The target was Group-specific protein from Bacillus.

Target sequence: MRVFFRSESGELILDSKNEDVASLMAVLRETNSIKIGLFNYDVKKYKLEYYRHPKNEEPEKELNIILERNYNDQ

Starting antibody Fv, with each chain numbered sequentially: VH: QVQLTESGPGLVAPSQSLSITCTVSGFSGKRIEVHWVRQPPGKGLEWLVVIFYRGKANYNSALKSRLSISKDNSKSQVFLKMNSLQTDDTAMYYCARDDTMDYWGQGTTLTVSS VL: DIELTQSPATLSVTPGDSVSLSCRASQSIGNLLHWYQQKSHESPRLLIKYASQSMSGIPSRFSGSGSGTDFTLSINSVETEDFGMYFCQQFKTDSITFGGGTKLEIK

Predicted complex (target, then binder):
Amino acid sequence: MRVFFRSESGELILDSKNEDVASLMAVLRETNSIKIGLFNYDVKKYKLEYYRHPKNEEPEKELNIILERNYNDQ
Amino acid sequence: QVQLTESGPGLVAPSQSLSITCTVSGFSGKRIEVHWVRQPPGKGLEWLVVIFYRGKANYNSALKSRLSISKDNSKSQVFLKMNSLQTDDTAMYYCARDDTMDYWGQGTTLTVSS
Amino acid sequence: DIELTQSPATLSVTPGDSVSLSCRASQSIGNLLHWYQQKSHESPRLLIKYASQSMSGIPSRFSGSGSGTDFTLSINSVETEDFGMYFCQQFKTDSITFGGGTKLEIK
Repeated sequence: MRVFFRSESGELILDSKNEDVASLMAVLRETNSIKIGLFNYDVKKYKLEYYRHPKNEEPEKELNIILERNYNDQ
Repeated sequence: QVQLTESGPGLVAPSQSLSITCTVSGFSGKRIEVHWVRQPPGKGLEWLVVIFYRGKANYNSALKSRLSISKDNSKSQVFLKMNSLQTDDTAMYYCARDDTMDYWGQGTTLTVSS
Repeated sequence: DIELTQSPATLSVTPGDSVSLSCRASQSIGNLLHWYQQKSHESPRLLIKYASQSMSGIPSRFSGSGSGTDFTLSINSVETEDFGMYFCQQFKTDSITFGGGTKLEIK
């Protein structure tokens, strides 16, 4: 499943494929934070979206994780 | 209209120290995170250091022993010191603001010559 | 440190040509790559952030693509104002690095 990390304005920060989203979610819910590159972020929101690709009959799903810069840790 | 302005000594002798200042203006109350990047004449860009809002810093590992960075948030100023200058430290020194480096100063030239 | 290799080092073109500039990372950096333009006697200017997101005010003829290790800056129908240096820059790790640059020059 694709995982997208975005700013509150919707700007894409990072995308990735994750095979173990449950473990990722468990860690993020526990820590409420992530470091991407040099920058620390707080998790604001999780948004799971489903869509159907025209060539595939199986529904595809994306996890969108909304982040805000955490200036206080750096 | 964020603006950054570098100021420095221009010419220094080998073995001396560089002290240069980046002054950030244009956004009252904005959190100051500044990078220093240098460019030798006719060459590419070399990242030196970032200082974050609370004063944490990440340094270019090859230069870490010669660099120190500090800031004064109340004056929106960032201070870079580089010790033990050699002729190959001759370059344009830029400061650039924010996590994307979307605002750059005009640069200040440092010449290291005996 | 992550090494960024830009190619070609120099690209000589006639205005109106379309070109692609390559940046290759020594390891995967996801989309944590920016593109900068630097004209003669000017400071660098951020063109493309996060591999593919054009900055406000950048002409639509510029576009970025790629992820992982291979990245491309494309310029459709080069204009005379586009000549200069182009640098890629990664920020995946605690140490930012720039590529060596590609010089875009008039043929």

All structures and binding effects described here were predicted by computation, and none was measured.

## Variant 1

Heavy-chain R54K altered a CDR-H2 arginine that hydrogen-bonded to target N72 and packed against N72 and Q74. Predicted affinity was maintained, and the starting design remained the parent, the best design so far. Lysine kept the packing and a backbone hydrogen bond with Q74, suggesting that the lost bond to N72 mattered little.

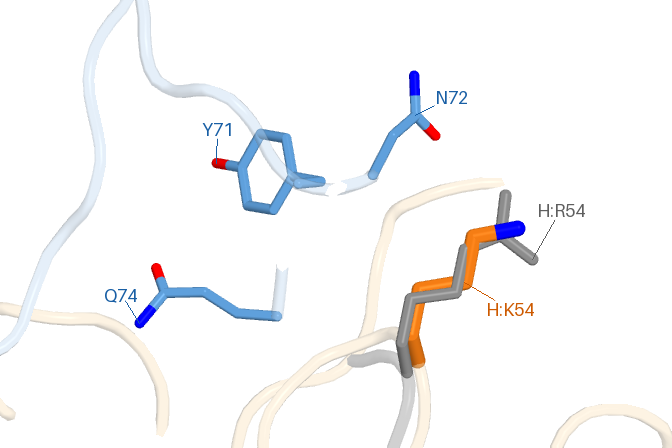
Heavy-chain R54K is shown with target Y71, N72 and Q74, with the old side chain gray, the new one orange and target residues blue. Each close-up shows one of several predicted models, with close polar atoms joined by dashes; some don't hold up in repeat predictions, and the text doesn't count them.

## Variant 2

In heavy-chain R31K + light-chain S54L, the original arginine lay against target Y71 and the serine had no stable target contact. For predicted binding, the pair was neutral and was not kept. Lysine, also long and positively charged, still rested on Y71, while leucine found no steady partner.

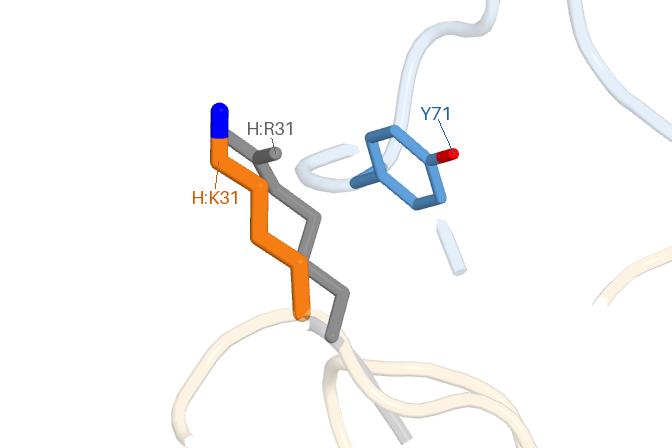
Heavy-chain R31K is shown with target Y71.

## Variant 3

Light-chain F91W + K92L changed CDR-L3, where F91 packed against target F39 and K92 grazed G37. With both included, the binder was predicted to track the parent closely, and neither was retained. Tryptophan additionally reached target I13 and I36, leucine remained marginal, and heavy-chain W47 met target L38. The added contacts brought no evident benefit.

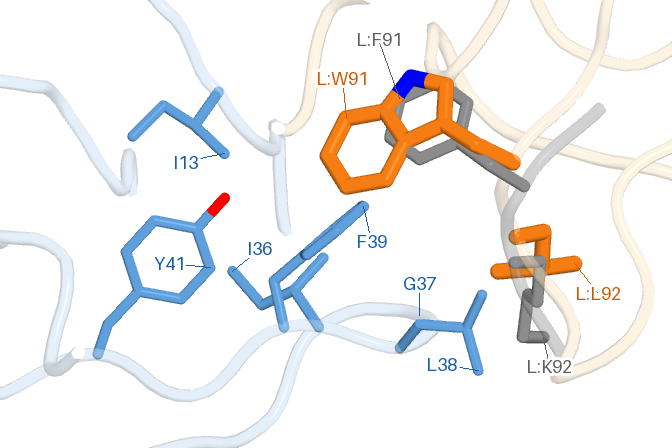
Light-chain F91W + K92L is shown with target I13, I36, G37, L38, F39 and Y41.

## Variant 4

Heavy-chain E33Y replaced a CDR-H1 glutamate that formed a salt bridge with target R69 and touched Y71. Predicted affinity worsened, so the parent stood. Tyrosine packed against F39, R69 and Y71 and hydrogen-bonded to R69, but heavy-chain Y53 lost contact with Y71. A neutral hydrogen bond was probably a poor substitute for the charge pair.

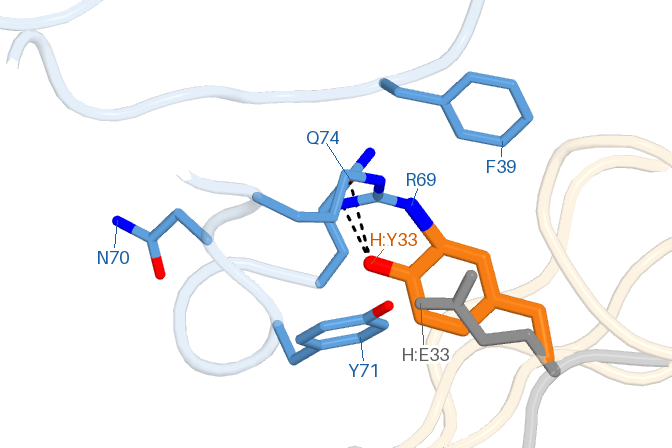
Heavy-chain E33Y is shown with target F39, R69, N70, Y71 and Q74.

## Variant 5

Heavy-chain F52L + R54K was combined with light-chain T93I. F52 had contacted target L38, F39 and Q74, R54 had engaged N72 and Q74, and T93 had brushed L38. The combination was detrimental to modelled binding and was dropped. L52 no longer reached L38, K54 made neither of the arginine's hydrogen bonds, and I93 stayed peripheral. Since R54K alone was neutral, losing the aromatic ring was a plausible, though unisolated, cause.

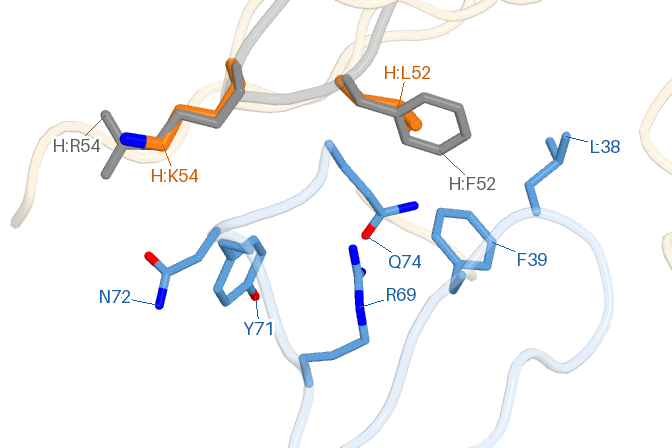
Heavy-chain R54K + F52L is shown with target L38, F39, R69, Y71, N72 and Q74.

## Variant 6

Heavy-chain R54K was next joined by light-chain L32I + F91Y. In the parent, these positions touched target N72 and Q74, I36, and F39, respectively. The variant was expected to bind about as well as the parent and was set aside. K54 moved onto Y71, I32 lost steady contact, and Y91 shifted to G37 and L38. Heavy-chain K30 replaced light-chain K49 as the salt-bridge partner of target E11, so gains and losses may have cancelled.

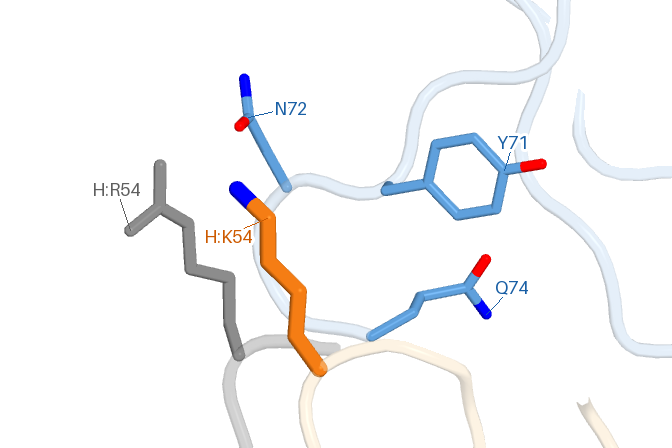
Heavy-chain R54K is shown with target Y71, N72 and Q74.

## Variant 7

Heavy-chain K56R + light-chain K92R exchanged lysines that only skimmed target Q74 and G37, respectively. Computed affinity was maintained, leaving the parent in place. R56 packed against Q74, while R92 remained marginal. Preserving charge at these edge positions apparently changed little.

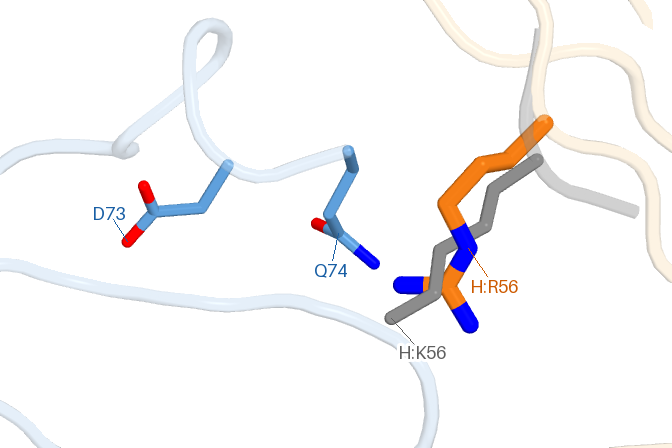
Heavy-chain K56R is shown with target D73 and Q74.

## Variant 8

Heavy-chain R31K + light-chain Q53N altered the arginine on target Y71 and a CDR-L2 glutamine that packed against target L12 and hydrogen-bonded to its backbone. The pair was beneficial for predicted binding and became the parent. K31 stayed on Y71, and the shorter N53 kept the backbone bond while packing against E11. Heavy-chain D98 also gained a salt bridge with target R69 and a hydrogen bond and packing with Y71, which may explain the improvement. Variant 2 hinted that R31K contributed little, but neither mutation was tested alone.

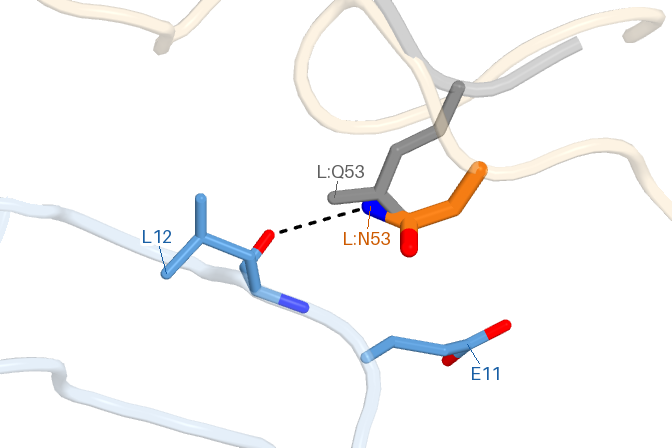
Light-chain Q53N is shown with target E11 and L12.

## Variant 9

Heavy-chain Y53M + D99N was combined with light-chain Y50L. Y53 had touched target Y71, D99 had packed against F39 and formed a salt bridge with R69, and Y50 had covered L12 and I13. With these mutations, the binder was predicted to underperform the parent and was discarded. M53 still met Y71 and L50 contacted L12 and L14, but N99 retained only F39. Losing the charge pair with R69 was a likely cost, although the lost rings could also have contributed.

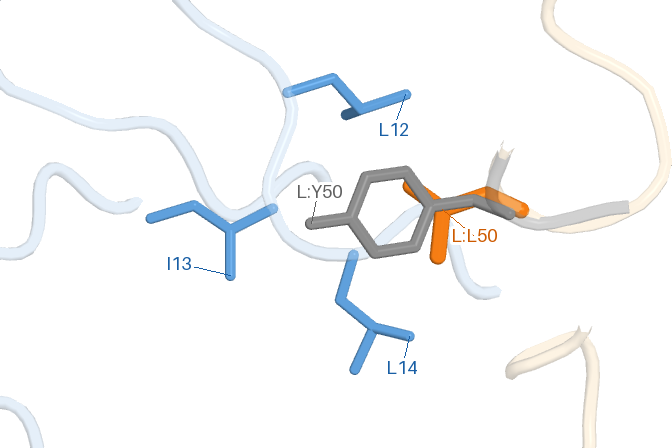
Light-chain Y50L is shown with target L12, I13 and L14, with the old binder laid onto the new pose.

## Variant 10

Heavy-chain D99E lengthened the CDR-H3 acid that contacted target F39 and R69. Predicted affinity held steady, and the parent was unchanged. Glutamate preserved the packing and salt bridge and added a hydrogen bond to Y41. Together with variant 9, this suggested that charge mattered more here than length.

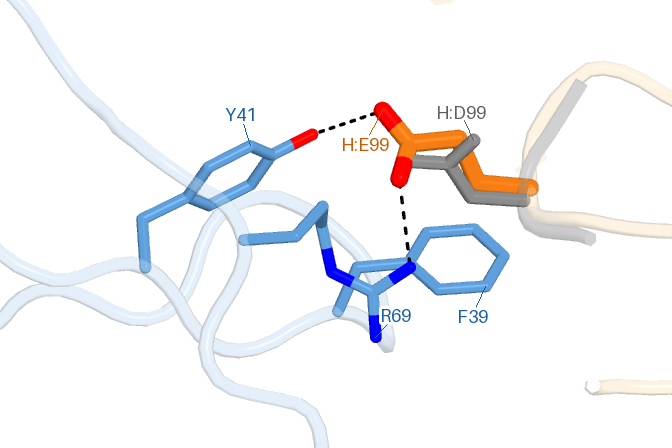
Heavy-chain D99E is shown with target F39, Y41 and R69.

## Variant 11

Heavy-chain V50Y enlarged a CDR-H2 residue that scarcely reached target L38. The mutation was detrimental to computed binding and was rejected. Tyrosine packed against L38 and F39, but the pose shifted. Despite new hydrogen bonds to the target backbone, heavy-chain E33 lost its packing against target Y71, and R54 its packing against N72. The ring was probably too bulky for the original arrangement.

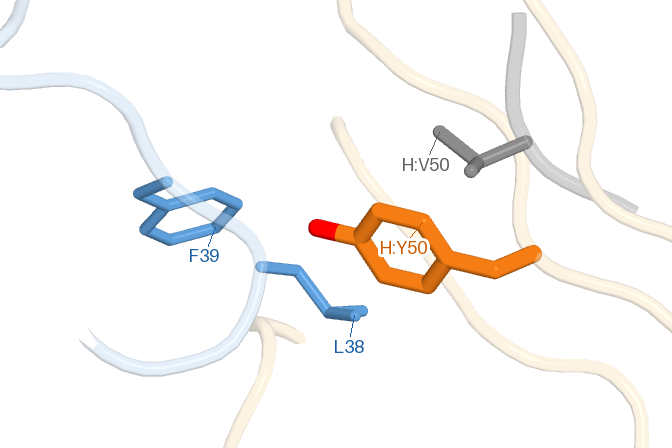
Heavy-chain V50Y is shown with target L38 and F39.

## Variant 12

Heavy-chain K56N was combined with light-chain G30F + F91H. K56 had sat near the like charge of target K35, G30 had lacked stable contact, and F91 had rested on F39. This variant was predicted to outbind the parent and replaced it. N56 removed the charge opposition, F30 packed against target L14, and H91 kept F39 while forming a backbone-to-backbone hydrogen bond with L38. Light-chain Y50 gained a hydrogen bond to target Y41, although heavy-chain R54 released Q74. Reduced repulsion and added hydrophobic contact may both have helped, but the contributions were not separated.

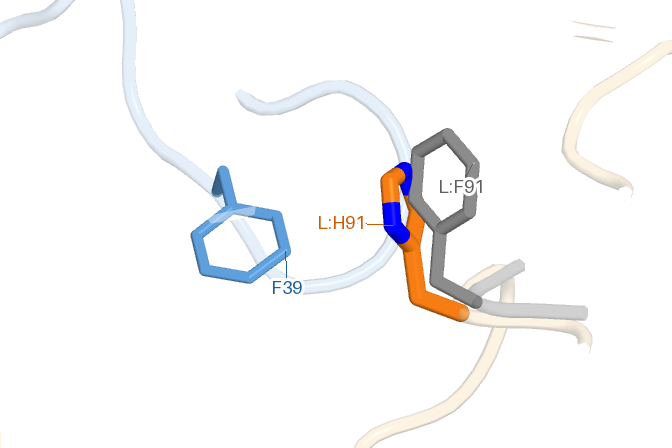
Light-chain F91H is shown with target F39.

## Variant 13

Light-chain N31R replaced a CDR-L1 asparagine that hydrogen-bonded to the backbone of target I13 and D15. Predicted affinity improved, and the variant became the parent. Arginine lay along L12, I13 and L14 and formed a salt bridge with D15. Its long aliphatic stem and charged tip apparently suited this hydrophobic stretch ending in an acid.

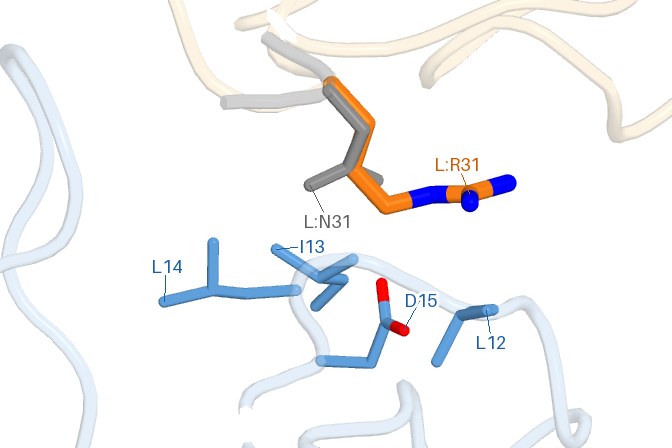
Light-chain N31R is shown with target L12, I13, L14 and D15.

## Variant 14

Light-chain D94T removed a CDR-L3 acid that paired with target K35 and touched L38. For modelled binding, the mutation was neutral and was not adopted. Threonine kept only the L38 contact, suggesting that this salt bridge was dispensable.

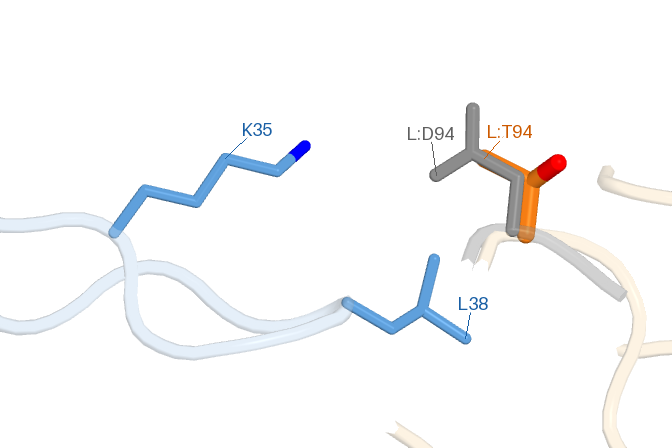
Light-chain D94T is shown with target K35 and L38.

## Variant 15

Light-chain L32I, now tested alone, changed the leucine resting on target I36. The binder was expected to match the parent closely, and leucine was retained. Isoleucine also packed against I36, so either isomer seemed adequate.

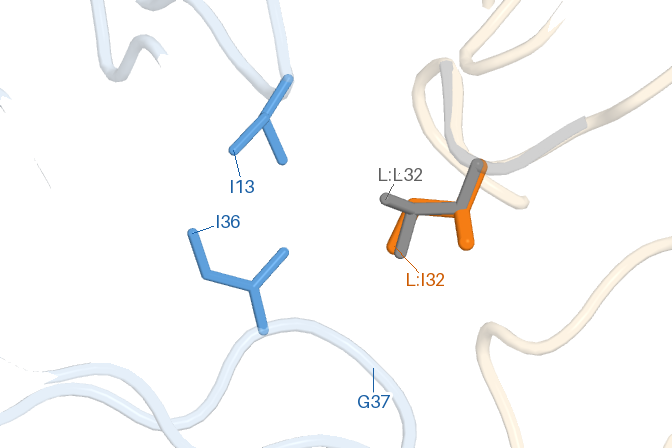
Light-chain L32I is shown with target I13, I36 and G37.

## Variant 16

Heavy-chain D98W was combined with light-chain Y50E + T93L. D98 had engaged target R69 and Y71, Y50 had contacted I13 and Y41, and T93 had grazed L38. Predicted affinity worsened sharply, and the parent stood. W98 gave up the salt bridge and hydrogen bond and packed against L38 and F39, both of which heavy-chain F52 lost. E50 hardly reached I13, and L93 stayed marginal. Crowding, the missing acid and the lost tyrosine were all plausible causes.

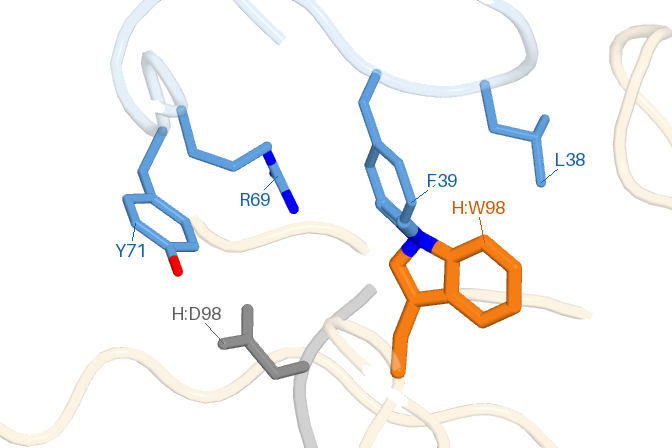
Heavy-chain D98W is shown with target L38, F39, R69 and Y71.

## Variant 17

Light-chain I96Y altered a CDR-L3 residue packed against target L38. The mutation was strongly detrimental to predicted binding and was discarded. Tyrosine reached both L38 and F39, but light-chain H91 lost its backbone bond with L38, D94 its salt bridge with K35, and R31 its packing against I13. The larger ring probably disturbed an already close fit.

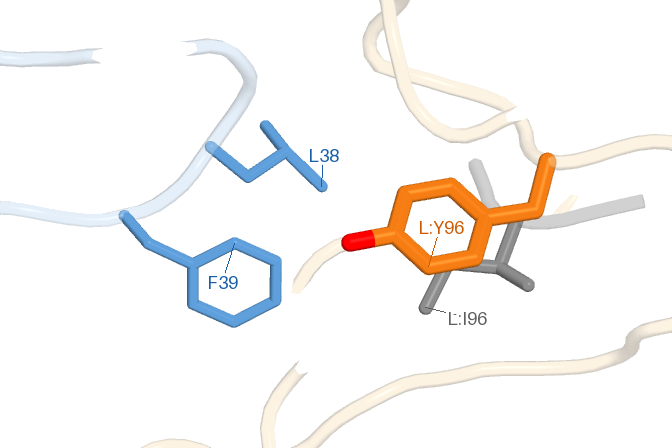
Light-chain I96Y is shown with target L38 and F39.

## Final design and target preferences

Variant 13 was the best overall, carrying heavy-chain R31K + K56N and light-chain G30F + N31R + Q53N + F91H. It was predicted to bind far better than the starting design, with a confidently modelled interface.

Final sequences: VH: QVQLTESGPGLVAPSQSLSITCTVSGFSGKKIEVHWVRQPPGKGLEWLVVIFYRGNANYNSALKSRLSISKDNSKSQVFLKMNSLQTDDTAMYYCARDDTMDYWGQGTTLTVSS VL: DIELTQSPATLSVTPGDSVSLSCRASQSIFRLLHWYQQKSHESPRLLIKYASNSMSGIPSRFSGSGSGTDFTLSINSVETEDFGMYFCQQHKTDSITFGGGTKLEIK

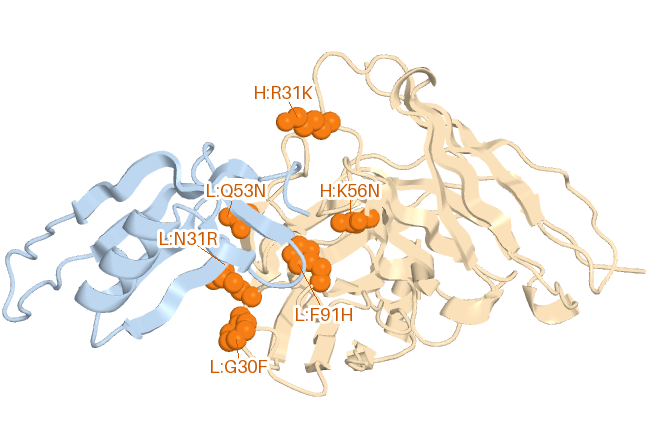
The final complex is shown with the target pale blue, the binder pale orange and side chains that differ from the start as orange spheres.

The predictions favored acids around target R69, supplied by heavy-chain E33, D98 and D99, with glutamate also tolerated at 99. Every variant that removed one of these charges fared worse, although only E33Y was tested alone. Neighboring target Y71 accepted packing from heavy-chain K31 and Y53.

Along target E11 to D15, the clearest preference was for light-chain R31, which combined packing with a salt bridge. The best design also placed hydrophobic F30, aromatic Y50, the short amide N53 and positively charged K49 of the light chain against this stretch.

Target L38 and F39 appeared to need close hydrophobic packing, provided by heavy-chain F52 and light-chain H91 and I96, with leucine or isoleucine at light-chain 32 covering target I36. The predictions argued against extra aromatic bulk at heavy-chain 50 and light-chain 96, and possibly at heavy-chain 98 or against a positive charge near target K35. The hydrogen bond to target N72 and the salt bridge to K35 appeared optional.